The site on the mRNA interferase YafQ posed a problem of mixed chemistry. Aspartates, arginines and lysines lay among small and sulfur-containing nonpolar side chains, across helices, strands and loops, so a binder had to accommodate both signs of charge while covering hydrophobic surface.

Target sequence: MLKPDYTAAFQRDIKKLKRKHADLRPLKEVIRLVLEDTADSKEALRRRHRAHTLTGDLNGVLECHIGNAGGWLLLWIRDDGTAMFMRTGSHDELLGK

Starting antibody Fv: VH: QVQLQQWGAGLLKPSETLSLTCAVYGGSFRNYEWSWIRQPPGKGLEWIGEILGPDSPLYNPSLKSRVTMSVDTSKNQFSLKVSSVTAADTAVYFCARGSFRLNAIDVWGKGTTVTVSS VL: QSVLTQPPSASGTPGQRVSISCSGSSSNIGSSSVWWYQQLPGTAPKLLIFRNNKRPSGVPDRFSGSKSGTSASLAISGLRSEDEADYYCAAQDSSDLNTVFGTGTKVTVL

Computed backbone of the complex, before any changes:
């Protein structure tokens, strides 16, 4: 299992979601899959959550989709036994201009 | 490489409002946190606050009642205001970039010396 | 508001190893990563260590960081005259998400 780390930006994103009364259970499930770091959990992230690596300014950052609708993103990096969760929120907030 | 250039009035009277601006050159403005830190003469660093976007400021609780930070994404600039200044606000003020990839403040402006006269 | 405590000074001769402690709490160093700054006289701080023990490009490997429990340490091996500076640790506080700086350590090269 990976050790979690959370940026201040991620924690602010969580507070914003709570103010909007978002259901955080889908996010918690995806975080669990990221932290498990098994062959099965990586495949679940790829198939169900479309996990992939970003390019450009965020090159090397991992992205996946939360829930079924696909508009809710999670960004993280994996480094030496740690998963650092960077951002979560809408595509426009995280990747848009 | 990314550079931060900062400006604003350096000499203030008590009760005035400190106003500083920082412009970001040679790098992206989006997907970074933007911070202000100050250093009184001969003393250590004090974090004032940071901002990710217009609706996400976070301020040092000891200064929160007097501090406002803002961003202008069209100009790649962010600003600090500190109201009702006193001699205790005399310091070098730095703008800085926070990288969530590094989970650290990684680029600093050169600083602006602010003196509040007696 | 919690602060990160550092010794006010440390000294050594060229070639020696100098270590700087940084003492925090469970809400800051105990729950988040630590970073370190070098501030040469009259200049802005420069990032020296991030995520406890990583060096940015251009920082020599004689600078190293570590973290254990609620404390962190910066070590400078092979001390050089140009290492004479102020050094600050920093961490985020998990309770309020503020950035907290250490009290600072002046390193003198004798």
């Amino acid at each position: 299992m990976l050790k979690p780390d959370y940026t201040a930006a991620f924690q602010r994103d969580i507070k914003k979601l709570k103010r909007k009364h978002a259901d955080l259970r889908p996010l918690k499930e995806v975080i669990r899959l990221v932290l498990e770091d098994t062959a099965d959990s990586k495949e679940a992230l790829r198939r169900r959550h479309r996990a992939h690596t970003l390019t450009g300014d965020l090159n090397g950052v991992l992205e996946c989709h939360i829930g079924n609708a696909g508009g809710w993103l999670l960004l993280w990096i994996r480094d030496d036994g740690t998963a650092m969760f960077m951002r979560t929120g809408s595509h426009d907030e995280l990747l848009g201009k | 490489q990314v550079q931060l250039q900062q400006w604003g009035a350096g000499l203030l009277k008590p009760s005035e409002t400190l106003s500083l601006t920082c412009a970001v050159y040679g790098g992206s403005f989006r997907n970074y946190e933007w911070s202000w830190i100050r250093q009184p003469p001969g003393k250590g660093l004090e974090w004032i606050g940071e901002i990710l976007g217009p609706d996400s400021p976070l301020y040092n609780p000891s200064l929160k009642s007097r501090v406002t930070m803002s961003v202008d994404t069209s100009k790649n600039q962010f600003s600090l205001k500190v109201s009702s200044v006193t001699a205790a606000d005399t310091a070098v003020y730095f703008c800085a970039r926070g990288s969530f990839r590094l989970n650290a403040i990684d680029v600093w402006g050169k600083g602006t010396t602010v003196t509040v006269s007696s | 508001q919690s602060v990160l405590t550092q010794p006010p000074s440390a000294s050594g001769t060229p070639g020696q190893r100098v270590s700087i402690s940084c003492s925090g709490s469970s809400s800051n160093i105990g729950s988040s990563s630590v970073w370190w700054y070098q501030q040469l006289p009259g200049t802005a701080p420069k990032l020296l260590i991030f995520r406890n023990n990583k060096r940015p490009s251009g920082v020599p490997d004689r600078f190293s960081g570590s973290k254990s429990g609620t404390s962190a340490s910066l070590a400078i091996s092979g001390l050089r005259s140009e290492d004479e500076a102020d050094y600050y640790c920093a961490a985020q506080d998990s309770s309020d998400l503020n950035t907290v700086f250490g009290t600072g350590t002046k390193v003198t090269v004798l």

Binder residues are marked HC (heavy chain) or LC (light chain) and numbered sequentially along each chain shown; unmarked residues belong to the target. All structures and outcomes here were computed, so they are plausible predictions that no measurement has confirmed. Each trial was compared with the reference, the best design up to that point.

Once alanine was put in place of LC Lys54, the predicted interaction with the target was undermined. This CDR-L2 lysine had only grazed Asp79 and Asp80, yet the variant could not be placed with confidence. Opposite charges attract without close packing, which may explain why so marginal a contact mattered.

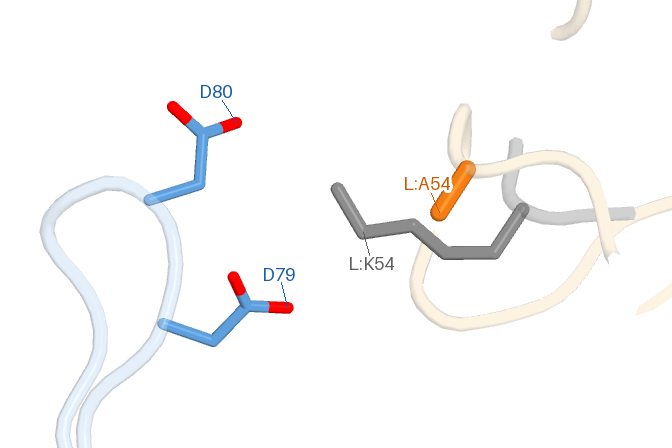
Alanine (orange) in place of LC Lys54 (gray), with target Asp79 and Asp80 in blue. Only one of the repeated predictions is pictured each time, with dashes for its possible hydrogen bonds; some don't hold up in repeat predictions, and the text doesn't count them.

The complex bearing tyrosine in place of HC Leu58 was predicted to be tighter, and this design became the reference. In CDR-H2, leucine had scarcely reached the helical Arg12, whereas tyrosine packed against it. The backbone of LC Leu97 also gained a hydrogen bond to Arg12, so fuller engagement of that arginine may have contributed.

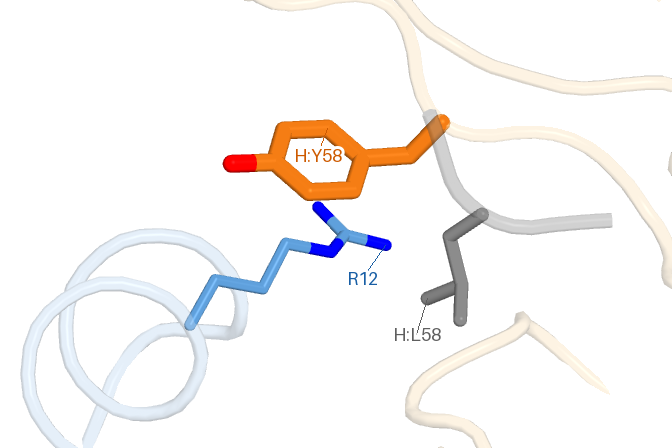
Tyrosine in place of HC Leu58, with target Arg12.

The next trial evaluated asparagine in place of LC Arg51, and this binder was predicted to bind far more weakly. The CDR-L2 arginine had formed a salt bridge with Asp79 and packed against it and Met84. The variant gave no reliable pose, but short, neutral asparagine could not have supplied that ion pair.

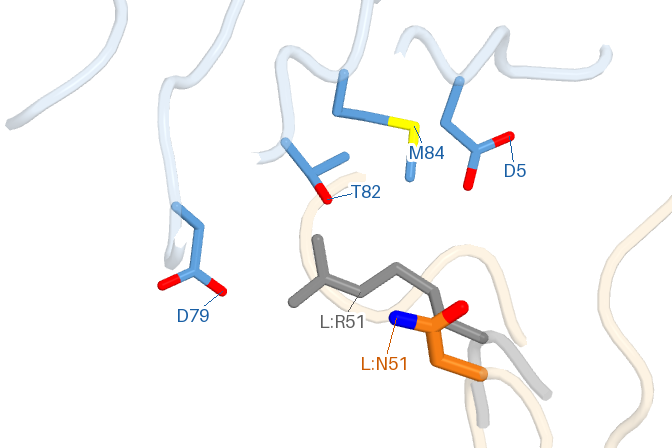
Asparagine in place of LC Arg51, with target Asp5, Asp79, Thr82 and Met84.

Substituting alanine in place of HC Tyr58 was about neutral for computed affinity, and tyrosine stayed. Alanine still packed against Arg12 despite offering only a methyl group, suggesting that an aromatic ring was not required here.

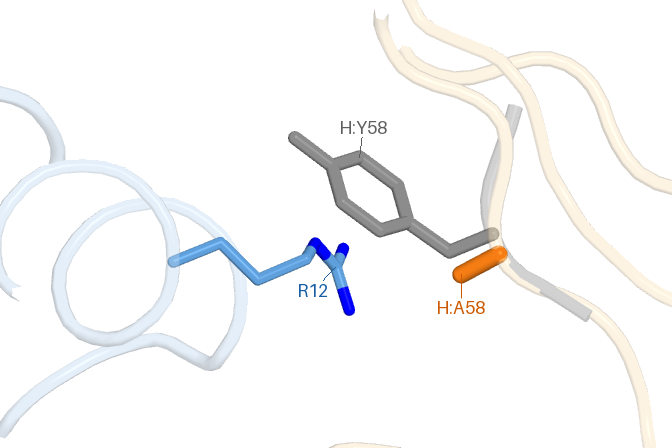
Alanine in place of HC Tyr58, with target Arg12.

With glutamine in place of LC Ser94, the binder roughly matched the reference in the predictions. The CDR-L3 serine had brushed Lys15, while the longer glutamine packed against Gln11 and hydrogen-bonded to it. However, the backbone of LC Ser95 lost its hydrogen bond to Lys15, possibly cancelling the gain. Serine was retained.

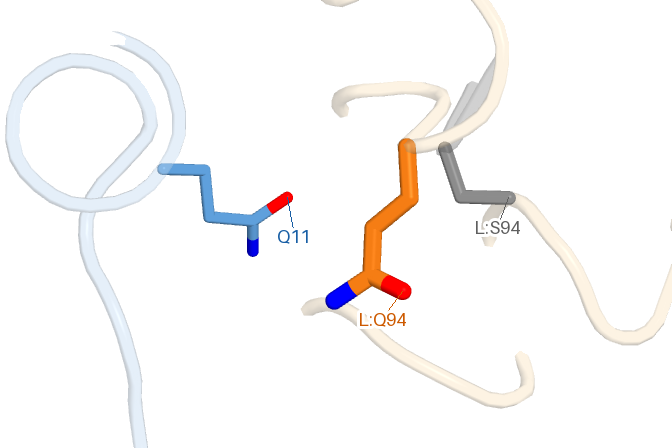
Glutamine in place of LC Ser94, with target Gln11.

Given tyrosine in place of LC Ser33, the binder was expected to bind far worse. This CDR-L1 serine had made only glancing contact with Asp5, and no dependable bound structure emerged for the variant. There may have been too little room for a ring, though the contacts did not establish a clash.

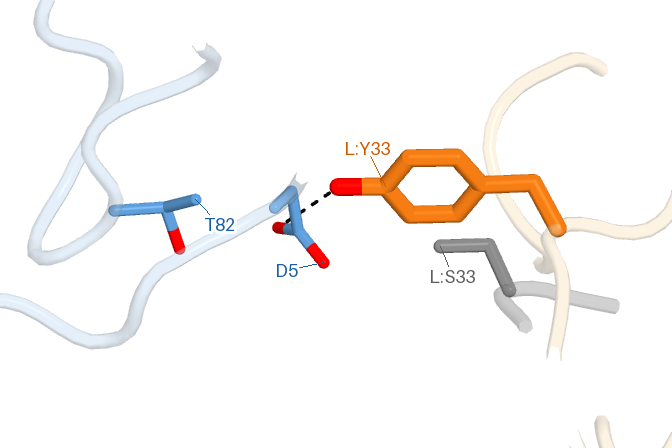
Tyrosine in place of LC Ser33, with target Asp5 and Thr82.

Once lysine stood in place of LC Arg51, the modelled interaction was severely undermined. Arginine's contacts with Asp79 and Met84 gave way to an uncertain pose even though the charge was preserved. Together with the asparagine result, this suggested a need for arginine's reach and its flat guanidinium group, which can donate hydrogen bonds at its edge while packing with its face.

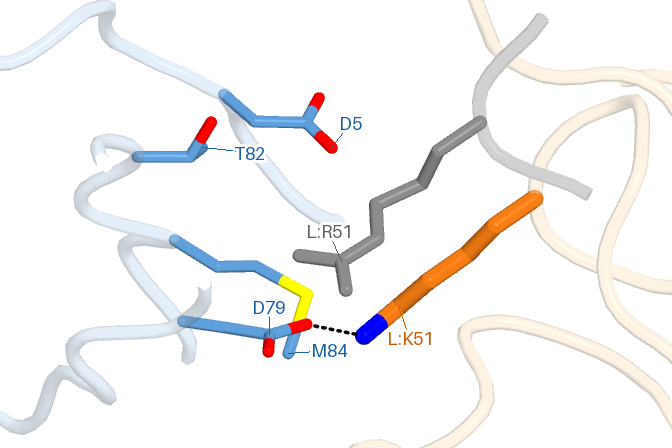
Lysine in place of LC Arg51, with target Asp5, Asp79, Thr82 and Met84.

The complex bearing aspartate in place of HC Asn31 was predicted to be far looser. The CDR-H1 asparagine had rested against Leu58 in a target loop, whereas the variant's placement was unresolved. Because the two side chains are similar in size, charge was the likelier cause, perhaps through repulsion from neighbouring Asp57 or the cost of stripping water from a carboxylate beside leucine.

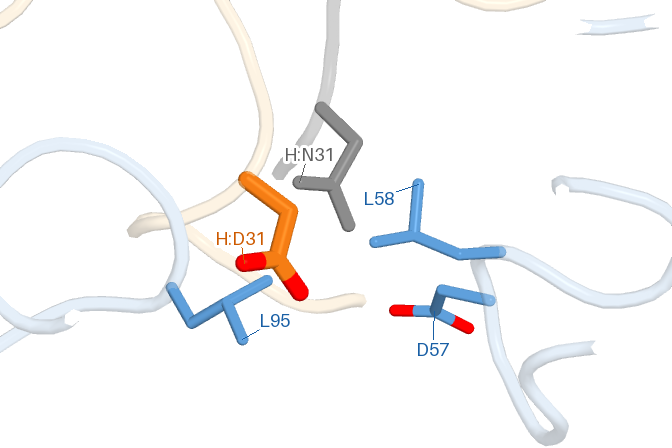
Aspartate in place of HC Asn31, with target Asp57, Leu58 and Leu95.

Methionine in place of LC Gln92 was evaluated, and predicted binding was about as strong as the reference's. The CDR-L3 glutamine had packed against Ala8 and hydrogen-bonded to its backbone. Methionine gave up that bond but packed against both Ala8 and Gln11, while the backbone hydrogen bond from LC Ser95 to Lys15 disappeared. Packing may have offset the polar losses; the mutation was not kept.

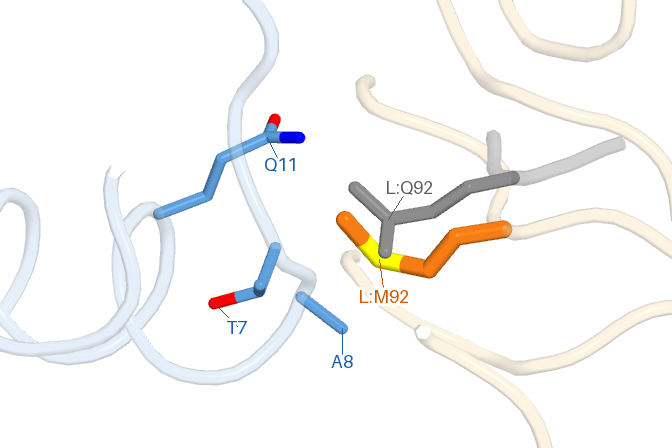
Methionine in place of LC Gln92, with target Thr7, Ala8 and Gln11.

Substituting phenylalanine in place of HC Tyr58 reduced predicted affinity. The ring still lay against Arg12, but HC Leu52 lost its packing with Arg87, HC Phe100 its packing with Thr7, and LC Ser95 its backbone hydrogen bond to Lys15. The missing hydroxyl was not a sufficient explanation, since alanine had been tolerated. A wider shift in the interface seemed more plausible.

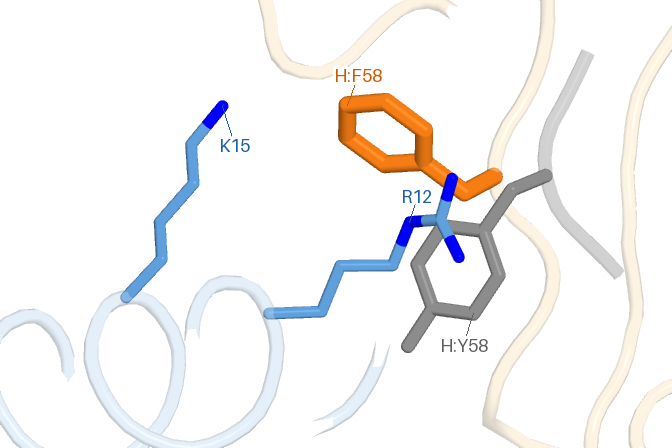
Phenylalanine in place of HC Tyr58, with target Arg12 and Lys15.

With tyrosine in place of HC Leu52, the binder was predicted to underperform the reference. Tyrosine preserved this CDR-H2 position's packing against Arg87 and added hydrogen bonds to Arg87 and the Leu94 backbone, while LC Lys54 gained a salt bridge to Asp79. Against that, HC Phe100 no longer packed against Thr7, and the LC Ser95 backbone bond to Lys15 was lost. These contacts did not clearly explain the decline.

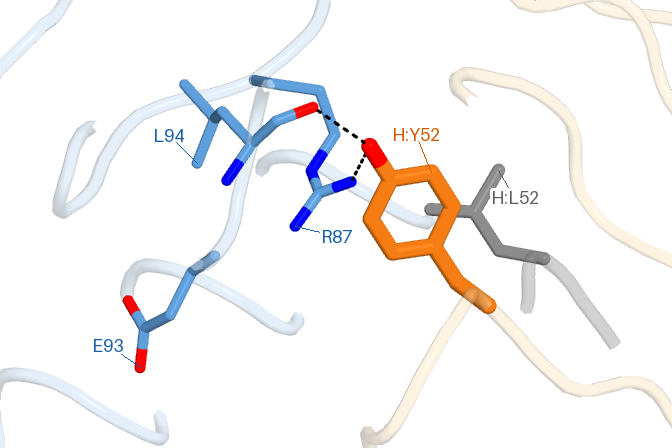
Tyrosine in place of HC Leu52, with target Arg87, Glu93 and Leu94.

Given arginine in place of HC Ser28, the binder was expected to bind about the same. The CDR-H1 serine had only lightly touched Asp57 in the reference; arginine packed against it and formed a salt bridge. HC Arg30 gained packing with Gly96 and LC Lys54 a salt bridge with Asp79, while HC Phe100 lost its packing with Thr7. The ion pairs may have done little more than repay their desolvation cost, and serine stayed.

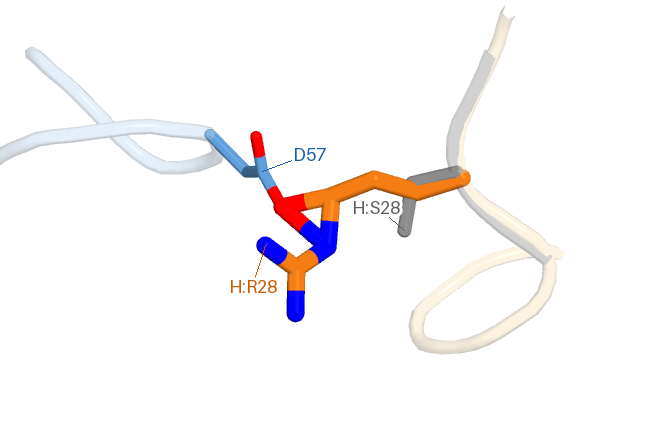
Arginine in place of HC Ser28, with target Asp57 and the old binder laid onto the new pose.

Once threonine was put in place of LC Gln92, the predicted interaction was strengthened, and the mutation was carried forward. Threonine only skimmed Ala8, giving up glutamine's packing and its hydrogen bond to that backbone, and HC Leu52 lost its packing against Arg87. The contacts did not account for the gain. A short, branched residue may have suited CDR-L3 better than flexible glutamine or methionine.

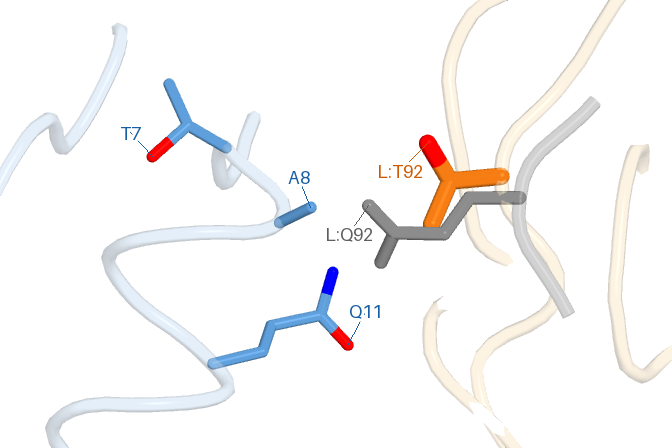
Threonine in place of LC Gln92, with target Thr7, Ala8 and Gln11.

The complex bearing leucine in place of HC Phe100 was modelled as tighter, making this design the new reference. In CDR-H3, phenylalanine had packed against Thr7, Ala9, Met86 and Arg87; leucine made only light contact with Ala9, Met84, Met86 and Arg87. HC Leu52 regained its packing against Arg87 and HC Arg101 packed against Val61, although LC Arg51 stopped packing against Asp79. The smaller hydrophobic side chain may have let the surrounding loops settle better.

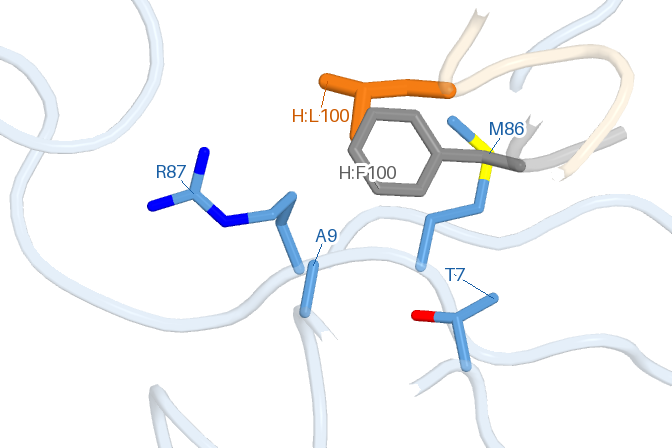
Leucine in place of HC Phe100, with target Thr7, Ala9, Met86 and Arg87.

Asparagine in place of LC Ser32 was evaluated, and this binder was predicted to bind more strongly, so the mutation was kept. The CDR-L1 serine had no persistent target contact, whereas the longer amide hydrogen-bonded to Gln11. LC Ser94 also gained a hydrogen bond to Gln11, LC Thr92 packed against Ala8 and HC Leu100 against Arg87, while HC Arg101 lost its packing with Val61. Better engagement of the helix carrying Gln11 probably helped.

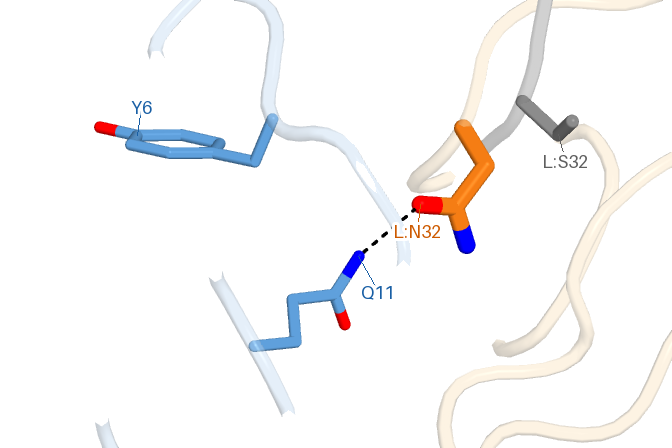
Asparagine in place of LC Ser32, with target Tyr6 and Gln11.

That design was the best overall, carrying HC Tyr58, HC Leu100, LC Asn32 and LC Thr92. It ranked far above the start in the predictions, and its interface was modelled with confidence.

Final sequence: VH: QVQLQQWGAGLLKPSETLSLTCAVYGGSFRNYEWSWIRQPPGKGLEWIGEILGPDSPYYNPSLKSRVTMSVDTSKNQFSLKVSSVTAADTAVYFCARGSLRLNAIDVWGKGTTVTVSS VL: QSVLTQPPSASGTPGQRVSISCSGSSSNIGSNSVWWYQQLPGTAPKLLIFRNNKRPSGVPDRFSGSKSGTSASLAISGLRSEDEADYYCAATDSSDLNTVFGTGTKVTVL

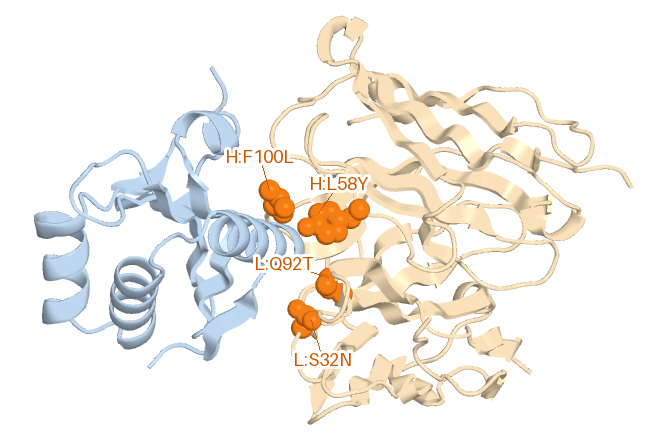
The final complex, with the target in pale blue, the binder in pale orange and side chains that differ from the start as orange spheres.

For this target, the predictions favored positive charge opposite Asp79 and Asp80, with LC Arg51 preferred even over lysine and LC Lys54 ending in salt bridges to both aspartates. Arg12 was held by the carboxylates of HC Glu33 and HC Glu50, neither varied here, with packing from HC Tyr58 and LC Leu97. On the same helix, the preferred design offered the neutral hydrogen-bonding groups of LC Asn32 and LC Ser94 to Gln11, and compact LC Thr92 to Ala8.

Against Arg87, the predictions favored aliphatic HC Leu52 and HC Leu100 over the aromatic alternatives. Neutral HC Asn31 covered target Leu58, HC Ser28 and HC Arg101 hydrogen-bonded to that loop, and HC Asn103 packed against Thr7 and Met84. The predictions argued against replacing LC Arg51 or removing the charge of LC Lys54, and against an acid at HC 31, a bulky ring at LC 33 or phenylalanine at HC 58. Added contacts alone were a poor guide to predicted affinity.